Covering a surface that mixes nonpolar and charged side chains is a chemical compromise: burying hydrocarbon is favorable, but stripping water from a charge is costly unless a polar partner replaces it. This site on a DUF952 domain-containing protein from Streptomyces poses that problem to an antibody Fv. All structures and changes in binding described here come from computation rather than measurement.

Target sequence: MIFHVVPLDDWLLAPDRPYSPRVLAEDGFIPCTADEQHALAVADTRFRAAVGPVMALMIDEQRLDARVRWEPAPLIYGRVNRSAVAGMLEVRRDAEGRALALALWS

Starting Fv: VH: EVQLLESGPELVRLGASVKVSCKASGYKLTYVLIYWVKQSHGKSLEWIGYIFSYRDRTSYNQKFKGKATLTVDKSSSTAFMHLNSLTSEDSAVYYCARSSNPAIAAQIFEYWGQGTSVTVSS VL: DIVMTQAAPSVPVTPGESVSISCRSSKSLDEEDYGDELYWFLQRPGQSPQLLIYRVSNRKSGVPDRFSGSGSGTAFTLRISKVEAEDVGVYYCMQNLVGPNTFGGGTKLDVK

Here is the predicted structure of the unmutated complex.
């Protein structure tokens, strides 16, 4: 299980199509984390100013069409087929946008 | 089981408008994504667009911008398509279709309504 | 828009025989390290379309094993082995790579 931090608005921008964030076009890959603790840290450092909900996608590498390389964190080299997402966690944030916890999104 | 129930057949005059409904039943989803598809008699299927209940986002085939307007009523789980300024070329069967779950692992066009026949007469 | 072409408008078949239905796209549906976004639907006489195959080769739950999909890039095939009378109808391919979604013109399976 690998994790990708994304604003909900971006994840749901084209909900019927493979996920293709700007970072994929710009950098050639989608950055992920190996566990929830590192996902929370990414949310806290890179998504403090995000407006609206911030999510951590739970991605099953075995269901993912695109290749994953570990350098040392997992990087997805392609778009994410939505069938590879096993679940989502919401980043609980305080009024300043600090990432406090991950909670199962329902 | 999931069902999409569309409104009944419509016979309408040239230049008039019509509103087709598509009611989803059988389960709860946080968000709903409804596609609309046109099938003219003896012809293939044309994608009109979708309405997504998340922030009422829409996407239209450029061919149908200005012709079709898509809306959704979340409380009744009912999507609507409004067709304006009807011509004989708008006579067709109109289908709604739905994904299973757009927020997690959606399978697109998984469920289809029974179709609504729209006939435009002079 | 990506144009989807089904060159055969009709294919005659005898029950028990196998048949293949072809679909071509005007643009490659391949992506580096990602599966093609090609779908197959069946519309039986007097019925709504129903999903058969998603992302080239994956059968929807409840679709018999005699239906199989294959292909890549610009060329795709739906194969029906041992055709049964219930398989009669029009088969459509569709792409979901680039909006708007576009359908092929359909291929009628004419079961003799």
């Amino acid at each position: 299980m690998i994790f990708h931090v994304v604003p909900l608005d971006d994840w749901l921008l084209a909900p019927d199509r493979p996920y293709s964030p700007r970072v994929l076009a710009e950098d050639g890959f989608i950055p992920c984390t190996a566990d929830e603790q590192h996902a929370l840290a990414v949310a806290d450092t890179r998504f403090r100013a995000a407006v609206g909900p911030v999510m951590a996608l739970m991605i099953d590498e075995q269901r993912l069409d695109a290749r994953v390389r570990w350098e040392p964190a997992p990087l997805i080299y392609g778009r994410v087929n939505r069938s590879a997402v096993a679940g989502m966690l919401e980043v609980r944030r305080d009024a300043e946008g600090r990432a406090l916890a991950l909670a199962l999104w329902s | 089981e999931v069902q999409l129930l569309e409104s009944g057949p419509e016979l309408v005059r040239l230049g008039a408008s019509v509103k087709v409904s598509c009611k989803a039943s059988g389960y709860k989803l946080t968000y709903v994504l409804i596609y609309w598809v046109k099938q003219s008699h003896g012809k293939s299927l044309e994608w009109i667009g979708y309405i997504f209940s998340y922030r009422d986002r829409t996407s239209y085939n450029q061919k149908f911008k200005g012709k079709a307007t898509l809306t959704v009523d979340k409380s009744s789980s009912t999507a609507f398509m409004h067709l304006n300024s009807l011509t004989s070329e708008d006579s067709a069967v109109y289908y709604c279709a739905r994904s299973s779950n757009p927020a997690i692992a959606a399978q697109i066009f998984e469920y289809w309504g029974q179709g609504t026949s729209v006939t435009v007469s002079s | 828009d990506i144009v989807m072409t089904q060159a055969a408008p009709s294919v005659p078949v005898t029950p028990g025989e196998s048949v293949s239905i072809s679909c071509r796209s005007s643009k490659s549906l391949d992506e580096e390290d990602y599966g093609d976004e090609l779908y197959w639907f069946l519309q039986r006489p007097g019925q709504s379309p129903q999903l058969l195959i998603y992302r080239v080769s994956n059968r929807k739950s409840g679709v018999p094993d005699r239906f199989s999909g294959s292909g890549s890039g610009t060329a795709f095939t739906l194969r029906i082995s041992k055709v049964e009378a219930e398989d009669v109808g029009v088969y459509y391919c569709m792409q979901n790579l680039v909006g708007p979604n576009t359908f092929g013109g359909g291929t009628k399976l004419d079961v003799k």

Binder residues carry the prefix H: (heavy chain) or L: (light chain), and target residues carry none. Numbering is sequential along each chain and follows no antibody scheme. Each round modifies the incumbent, the best design so far.

## Round 1: L:Arg55

In the computational screen, L:p.Arg55Ser is predicted to weaken binding. The substitution removes a positive charge from CDR-L2, but neither the starting design nor the variant can be placed reliably on the target, so contacts cannot explain the result. The starting design remains the incumbent.

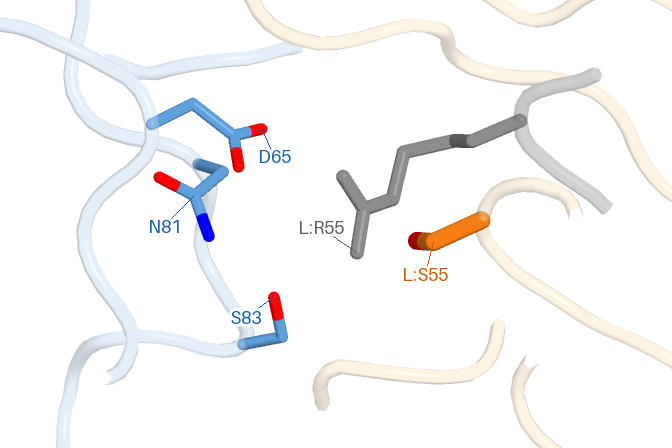
L:p.Arg55Ser with Asp65, Asn81 and Ser83; close-ups show the old side chain in gray, the new one in orange and target residues in blue. These views use one predicted model apiece and draw its polar contacts as dashes; the text follows the consensus of the predictions, so the two can differ.

## Round 2: L:Gly35

With L:p.Gly35Lys, modelled binding gets much better. A credible pose emerges, in which this CDR-L1 lysine lies against Asp65 and hydrogen-bonds to it through its own backbone. No salt bridge is seen, so the benefit may come from restraining a flexible loop as well as from placing positive charge near an acid. The variant becomes the incumbent.

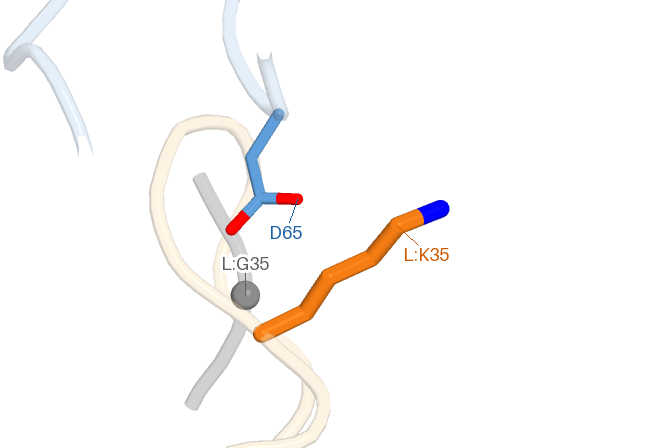
L:p.Gly35Lys beside Asp65.

## Round 3: H:Tyr54 and L:Lys35

In silico, H:p.Tyr54Gly + L:p.Lys35Glu should lower affinity sharply. In the incumbent, H:Tyr54 of CDR-H2 hydrogen-bonds to Asp9 and contacts Leu12, while L:Lys35 engages Asp65; the variant has no dependable pose. Removing the ring and bringing an acid near Asp65 could both contribute. Neither substitution is kept.

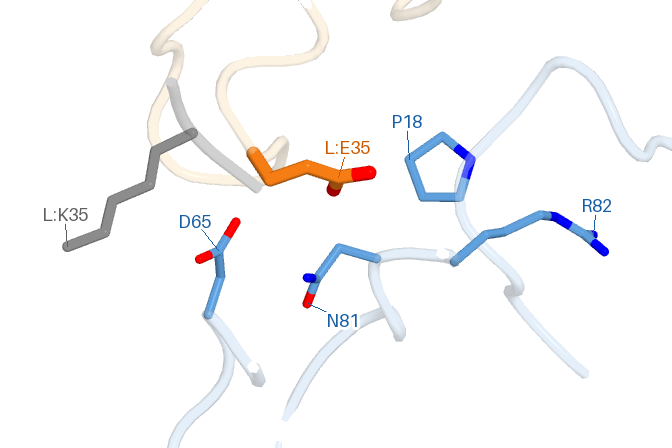
L:p.Lys35Glu with Pro18, Asp65, Asn81 and Arg82.

## Round 4: L:Tyr34

The substitution L:p.Tyr34Phe is predicted to underperform the incumbent by a wide margin and is dropped. Either ring at this CDR-L1 position rests on Pro18 and Asn81, so local contacts do not explain why the hydroxyl matters. Elsewhere, H:Ala103 loses its backbone hydrogen bond to Trp11 and its contact with Trp105, and L:Asp33 leaves Ala66.

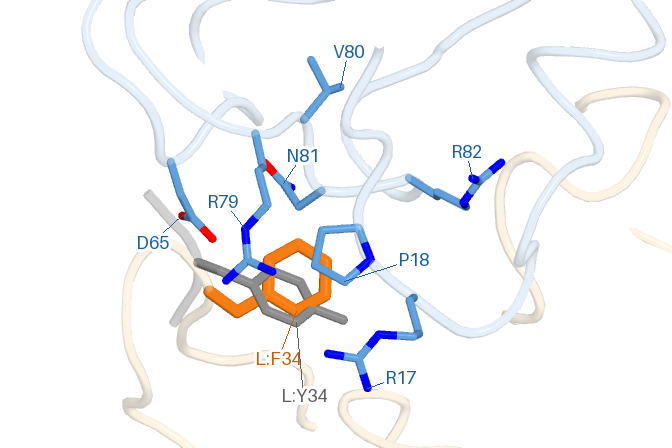
L:p.Tyr34Phe among target residues including Pro18, Arg79 and Asn81.

## Round 5: L:Tyr34

Relative to the incumbent, L:p.Tyr34Glu greatly weakens the computed association. Glutamate keeps the Pro18 contact and forms a salt bridge with Arg79, but gives up Asn81, and L:Asp33 again leaves Ala66. The ion pair apparently cannot replace what tyrosine provides, and the incumbent stands.

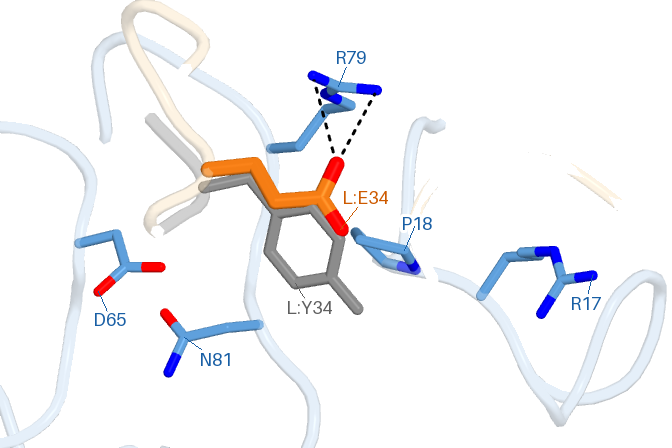
L:p.Tyr34Glu with Pro18, Arg79, Asn81 and their neighbors.

## Round 6: H:Phe52 and H:Ile104

The H:p.Phe52Glu + H:p.Ile104Glu variant is expected to be a far worse binder than the incumbent and is discarded. Beforehand, H:Phe52 of CDR-H2 covers Leu12 and Pro15, and H:Ile104 of CDR-H3 grazes Arg82 and Val85; afterward, the pose is uncertain. Burying a carboxylate against nonpolar residues is a plausible cost, although neither substitution is tested alone.

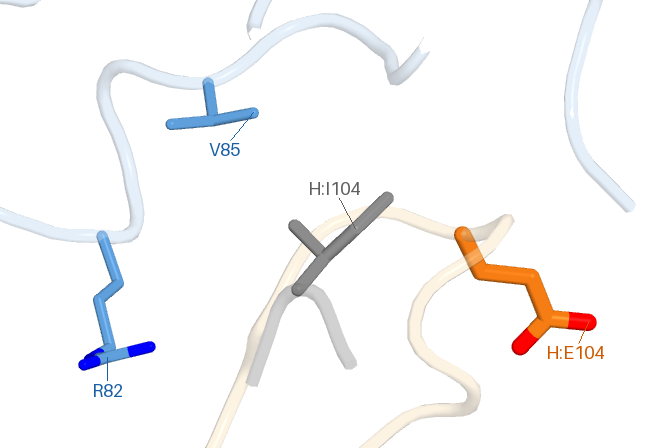
H:p.Ile104Glu near Arg82 and Val85, with the variant superimposed on the earlier design's pose.

## Round 7: L:Tyr34

The screen predicts that L:p.Tyr34Pro weakens binding severely. The pose shifts, and proline meets Asp65 and Ala66 in place of Pro18 and Asn81. L:Glu31 loses its salt bridge to Arg79, and L:Asp33 parts from Ala66 and Gly78, suggesting that proline's constrained backbone suits this loop poorly. Tyrosine stays.

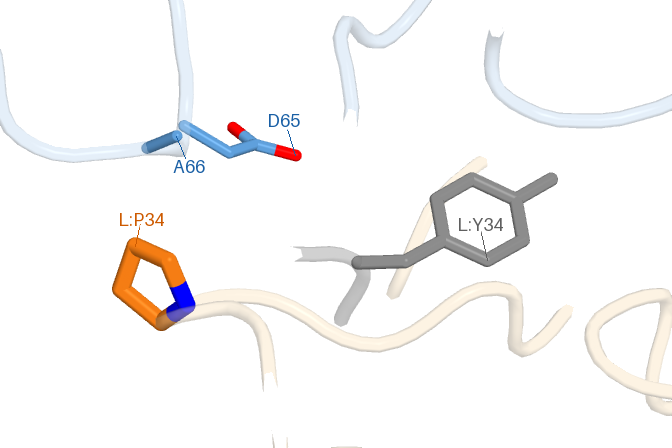
L:p.Tyr34Pro near Asp65 and Ala66, with the old binder superimposed on the new pose.

## Round 8: H:Ala103

With H:p.Ala103Met, predicted binding gets better. This CDR-H3 position keeps its backbone hydrogen bond to Trp11 and its contact with Trp105, and now also reaches Leu8 and Leu12. The long, flexible side chain probably buries nonpolar surface that alanine leaves open. Elsewhere, H:Tyr54 gains a hydrogen bond to the Asp9 backbone, while H:Tyr31 leaves Trp105. The substitution is carried forward.

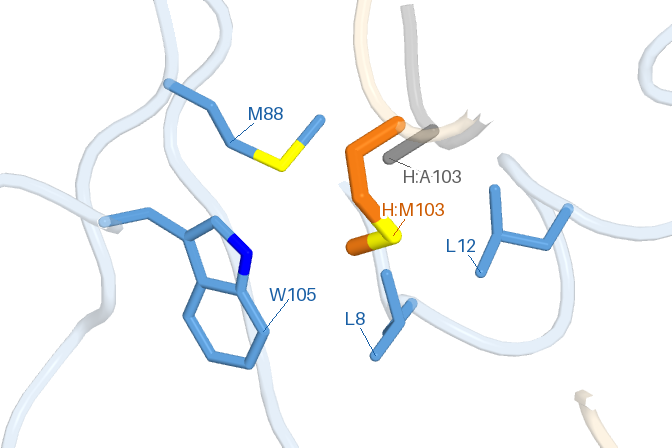
H:p.Ala103Met with Leu8, Leu12, Met88 and Trp105.

## Round 9: H:Pro102 and L:Val98

In silico, H:p.Pro102Val + L:p.Val98Glu should raise affinity. In CDR-H3, valine settles against Pro15 where proline only brushed Leu12, whereas the CDR-L3 position makes marginal contact with Arg17 before and after. H:Tyr31 gains Leu12 and Trp105, and H:Leu33 gains Asp16, although H:Tyr50 leaves Pro15 and H:Tyr54 loses some contacts with Asp9. Better nonpolar packing may contribute, but neither substitution can be credited alone. Both enter the incumbent.

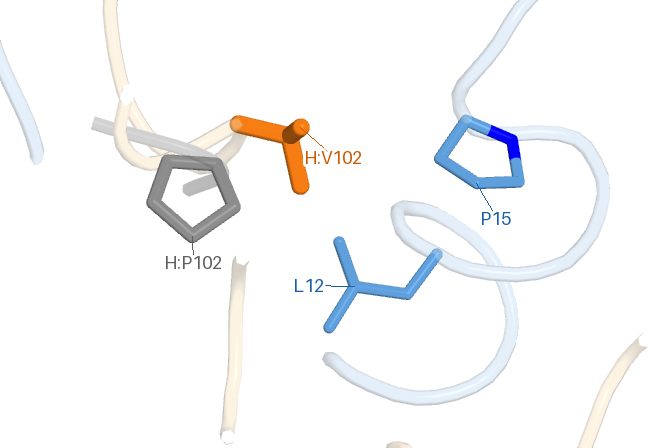
H:p.Pro102Val with Leu12 and Pro15.

## Round 10: L:Arg55

Applied to the present incumbent, L:p.Arg55Ser is predicted to underperform it badly. Here arginine forms a salt bridge with Asp65, while serine makes no lasting target contact, so the missing ion pair is a likely cause. H:Ile104 also loses Gly87 and Met88, and L:Tyr34 loses Asn81. Arginine is retained.

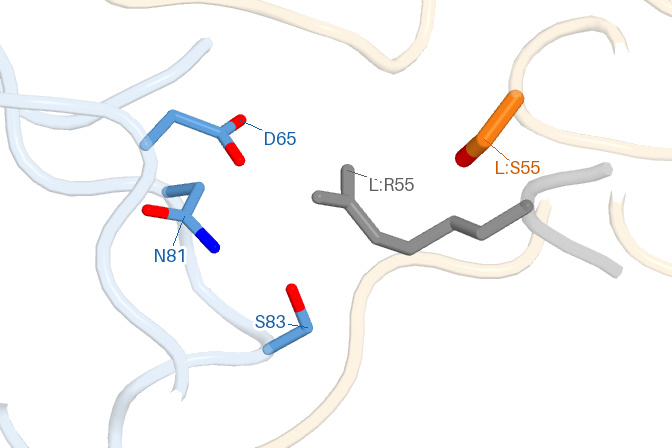
L:p.Arg55Ser with Asp65, Asn81 and Ser83.

## Round 11: H:Tyr31

Relative to the incumbent, H:p.Tyr31Ile weakens the modelled association and is set aside. The CDR-H1 tyrosine spans Leu12 and Trp105, but isoleucine only skims Leu12, presumably lacking the ring's reach. Other binder residues gain contacts with Asp9, Ser83 and Val85 and lose contacts with Asp16 and Met88.

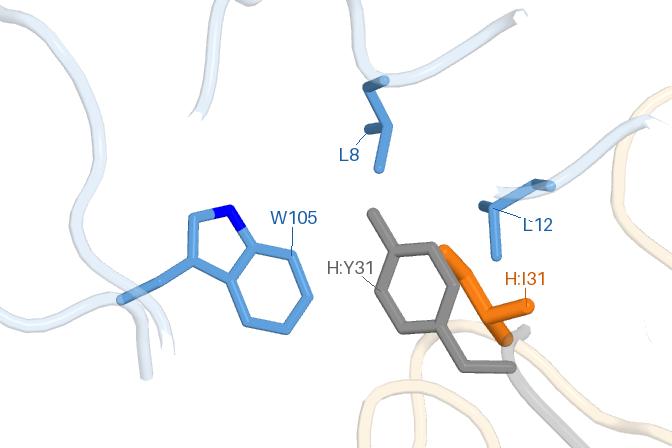
H:p.Tyr31Ile with Leu8, Leu12 and Trp105.

## Round 12: H:Leu33 and H:Tyr50

The H:p.Leu33Arg + H:p.Tyr50Asn variant is computed to be a much worse binder than the incumbent. In CDR-H1, arginine keeps leucine's contacts with Pro15 and Asp16 and adds a salt bridge to Asp16. In CDR-H2, asparagine preserves tyrosine's hydrogen bond to Asp16 but not its packing. H:Met103 loses its bond to Trp11, and H:Ile104 leaves Gly87 and Met88; these losses may outweigh the new ion pair. Neither substitution is kept.

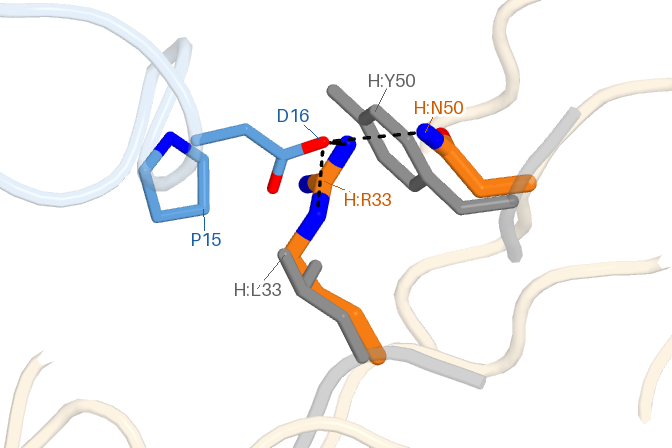
H:p.Leu33Arg + H:p.Tyr50Asn with Pro15 and Asp16.

## Round 13: H:Arg57 and L:Asp33

In the screen, H:p.Arg57Ile + L:p.Asp33Glu is predicted to weaken binding greatly. H:Arg57 of CDR-H2 lies against Leu13 and hydrogen-bonds to its backbone, while isoleucine merely grazes Leu12 and Leu13. In CDR-L1, glutamate keeps Ala66 and Gly78 and adds Tyr77, but forfeits aspartate's salt bridge to Arg79 and hydrogen bond to its backbone, perhaps because it is one methylene too long. CDR-H3 loses the same contacts as in round 12. Either substitution could be responsible, and both are dropped.

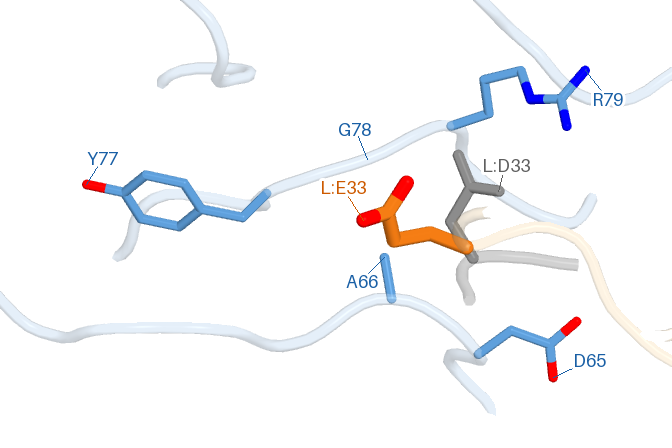
L:p.Asp33Glu with Asp65, Ala66, Tyr77, Gly78 and Arg79.

## Round 14: L:Glu31

With L:p.Glu31Arg, modelled binding gets far worse. A CDR-L1 salt bridge to Arg79 gives way to a glancing contact between two arginines, probably exchanging attraction for repulsion. In addition, L:Asp36 approaches the like-charged Asp65, and L:Leu97 loses its backbone hydrogen bond to Arg17. The incumbent is unchanged.

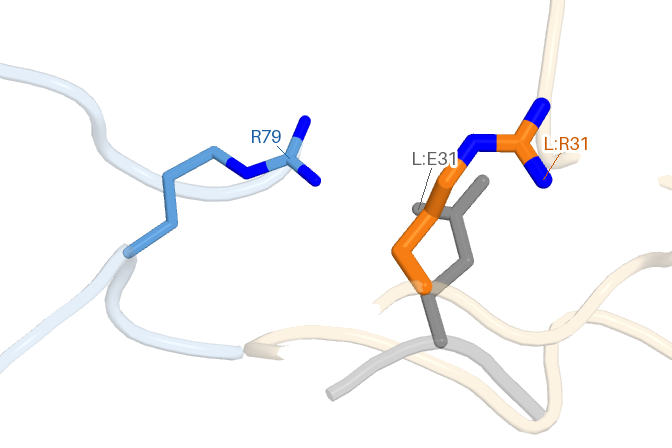
L:p.Glu31Arg beside Arg79.

## Round 15: L:Tyr34

In silico, L:p.Tyr34Gly should lower affinity steeply. Glycine has no side chain to cover Pro18 and Asn81 and scarcely reaches Asp65. Despite new heavy-chain contacts with Asp9 and Asp16, H:Tyr50 loses its hydrogen bond to Asp16, and H:Ile104 leaves Gly87 and Met88. Every replacement tried here disturbs other contacts, suggesting that tyrosine helps seat the Fv. It is retained.

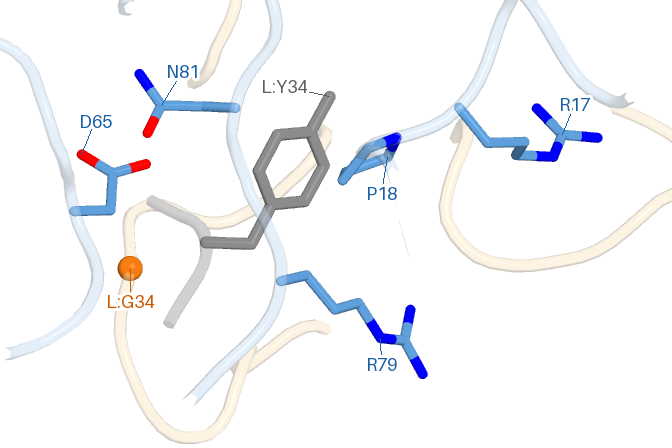
L:p.Tyr34Gly with Pro18, Asp65, Asn81 and their neighbors.

## Round 16: H:Tyr50 and H:Phe52

The set H:p.Tyr50Arg + H:p.Phe52Ile is predicted to underperform the incumbent and is not adopted. Arginine replaces tyrosine's hydrogen bond to Asp16 with a salt bridge, isoleucine keeps phenylalanine's contacts with Leu12 and Pro15, and further packing appears elsewhere. The contacts do not explain the decline, although the two CDR-H2 rings may simply fit more closely.

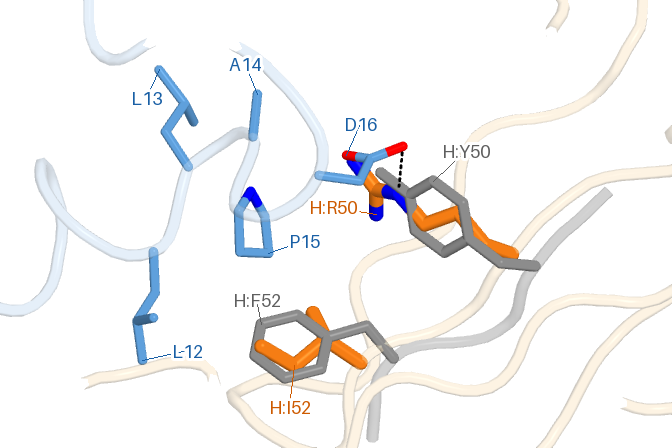
H:p.Tyr50Arg + H:p.Phe52Ile with the target segment from Leu12 to Asp16.

## Final design and site preferences

The best design carries H:p.Pro102Val + H:p.Ala103Met + L:p.Gly35Lys + L:p.Val98Glu. It is predicted to bind far better than the starting Fv, and its interface is modelled with confidence.

Final Fv: VH: EVQLLESGPELVRLGASVKVSCKASGYKLTYVLIYWVKQSHGKSLEWIGYIFSYRDRTSYNQKFKGKATLTVDKSSSTAFMHLNSLTSEDSAVYYCARSSNVMIAAQIFEYWGQGTSVTVSS VL: DIVMTQAAPSVPVTPGESVSISCRSSKSLDEEDYKDELYWFLQRPGQSPQLLIYRVSNRKSGVPDRFSGSGSGTAFTLRISKVEAEDVGVYYCMQNLEGPNTFGGGTKLDVK

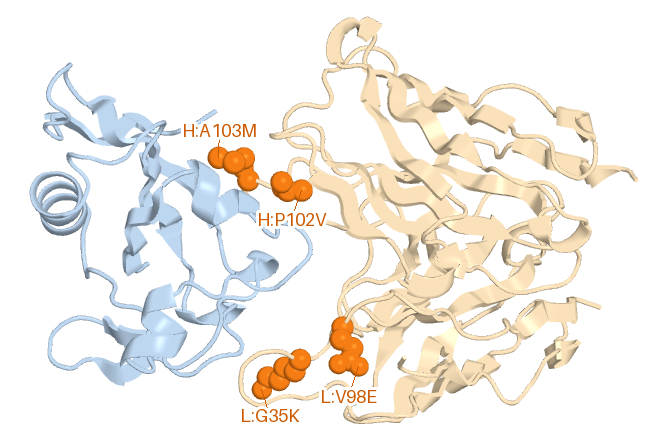
The final complex, with the target in pale blue, the binder in pale orange and side chains that differ from the start as orange spheres.

In the heavy chain, the predictions favor nonpolar coverage of Leu8, Leu12, Pro15, Met88 and Trp105. This comes from aromatic rings at H:Tyr31 and H:Phe52, a long hydrophobic side chain at H:Met103, and aliphatic groups at H:Leu33, H:Val102 and H:Ile104. H:Tyr50, H:Tyr54 and H:Arg57 add hydrogen bonds to Asp16, Asp9 and the Leu13 backbone, respectively, and H:Arg55 pairs with Asp9. Of these positions, only H:31 and H:103 are tested individually.

In the light chain, they favor acids at L:Glu31 and L:Asp33 facing Arg79, bases at L:Lys35 and L:Arg55 near Asp65, and tyrosine at L:34, where even phenylalanine falls well short. They argue against removing or reversing these charges, replacing interface aromatics, and placing acids against nonpolar surface. No variant that trades an existing packing residue for a new salt bridge improves predicted binding.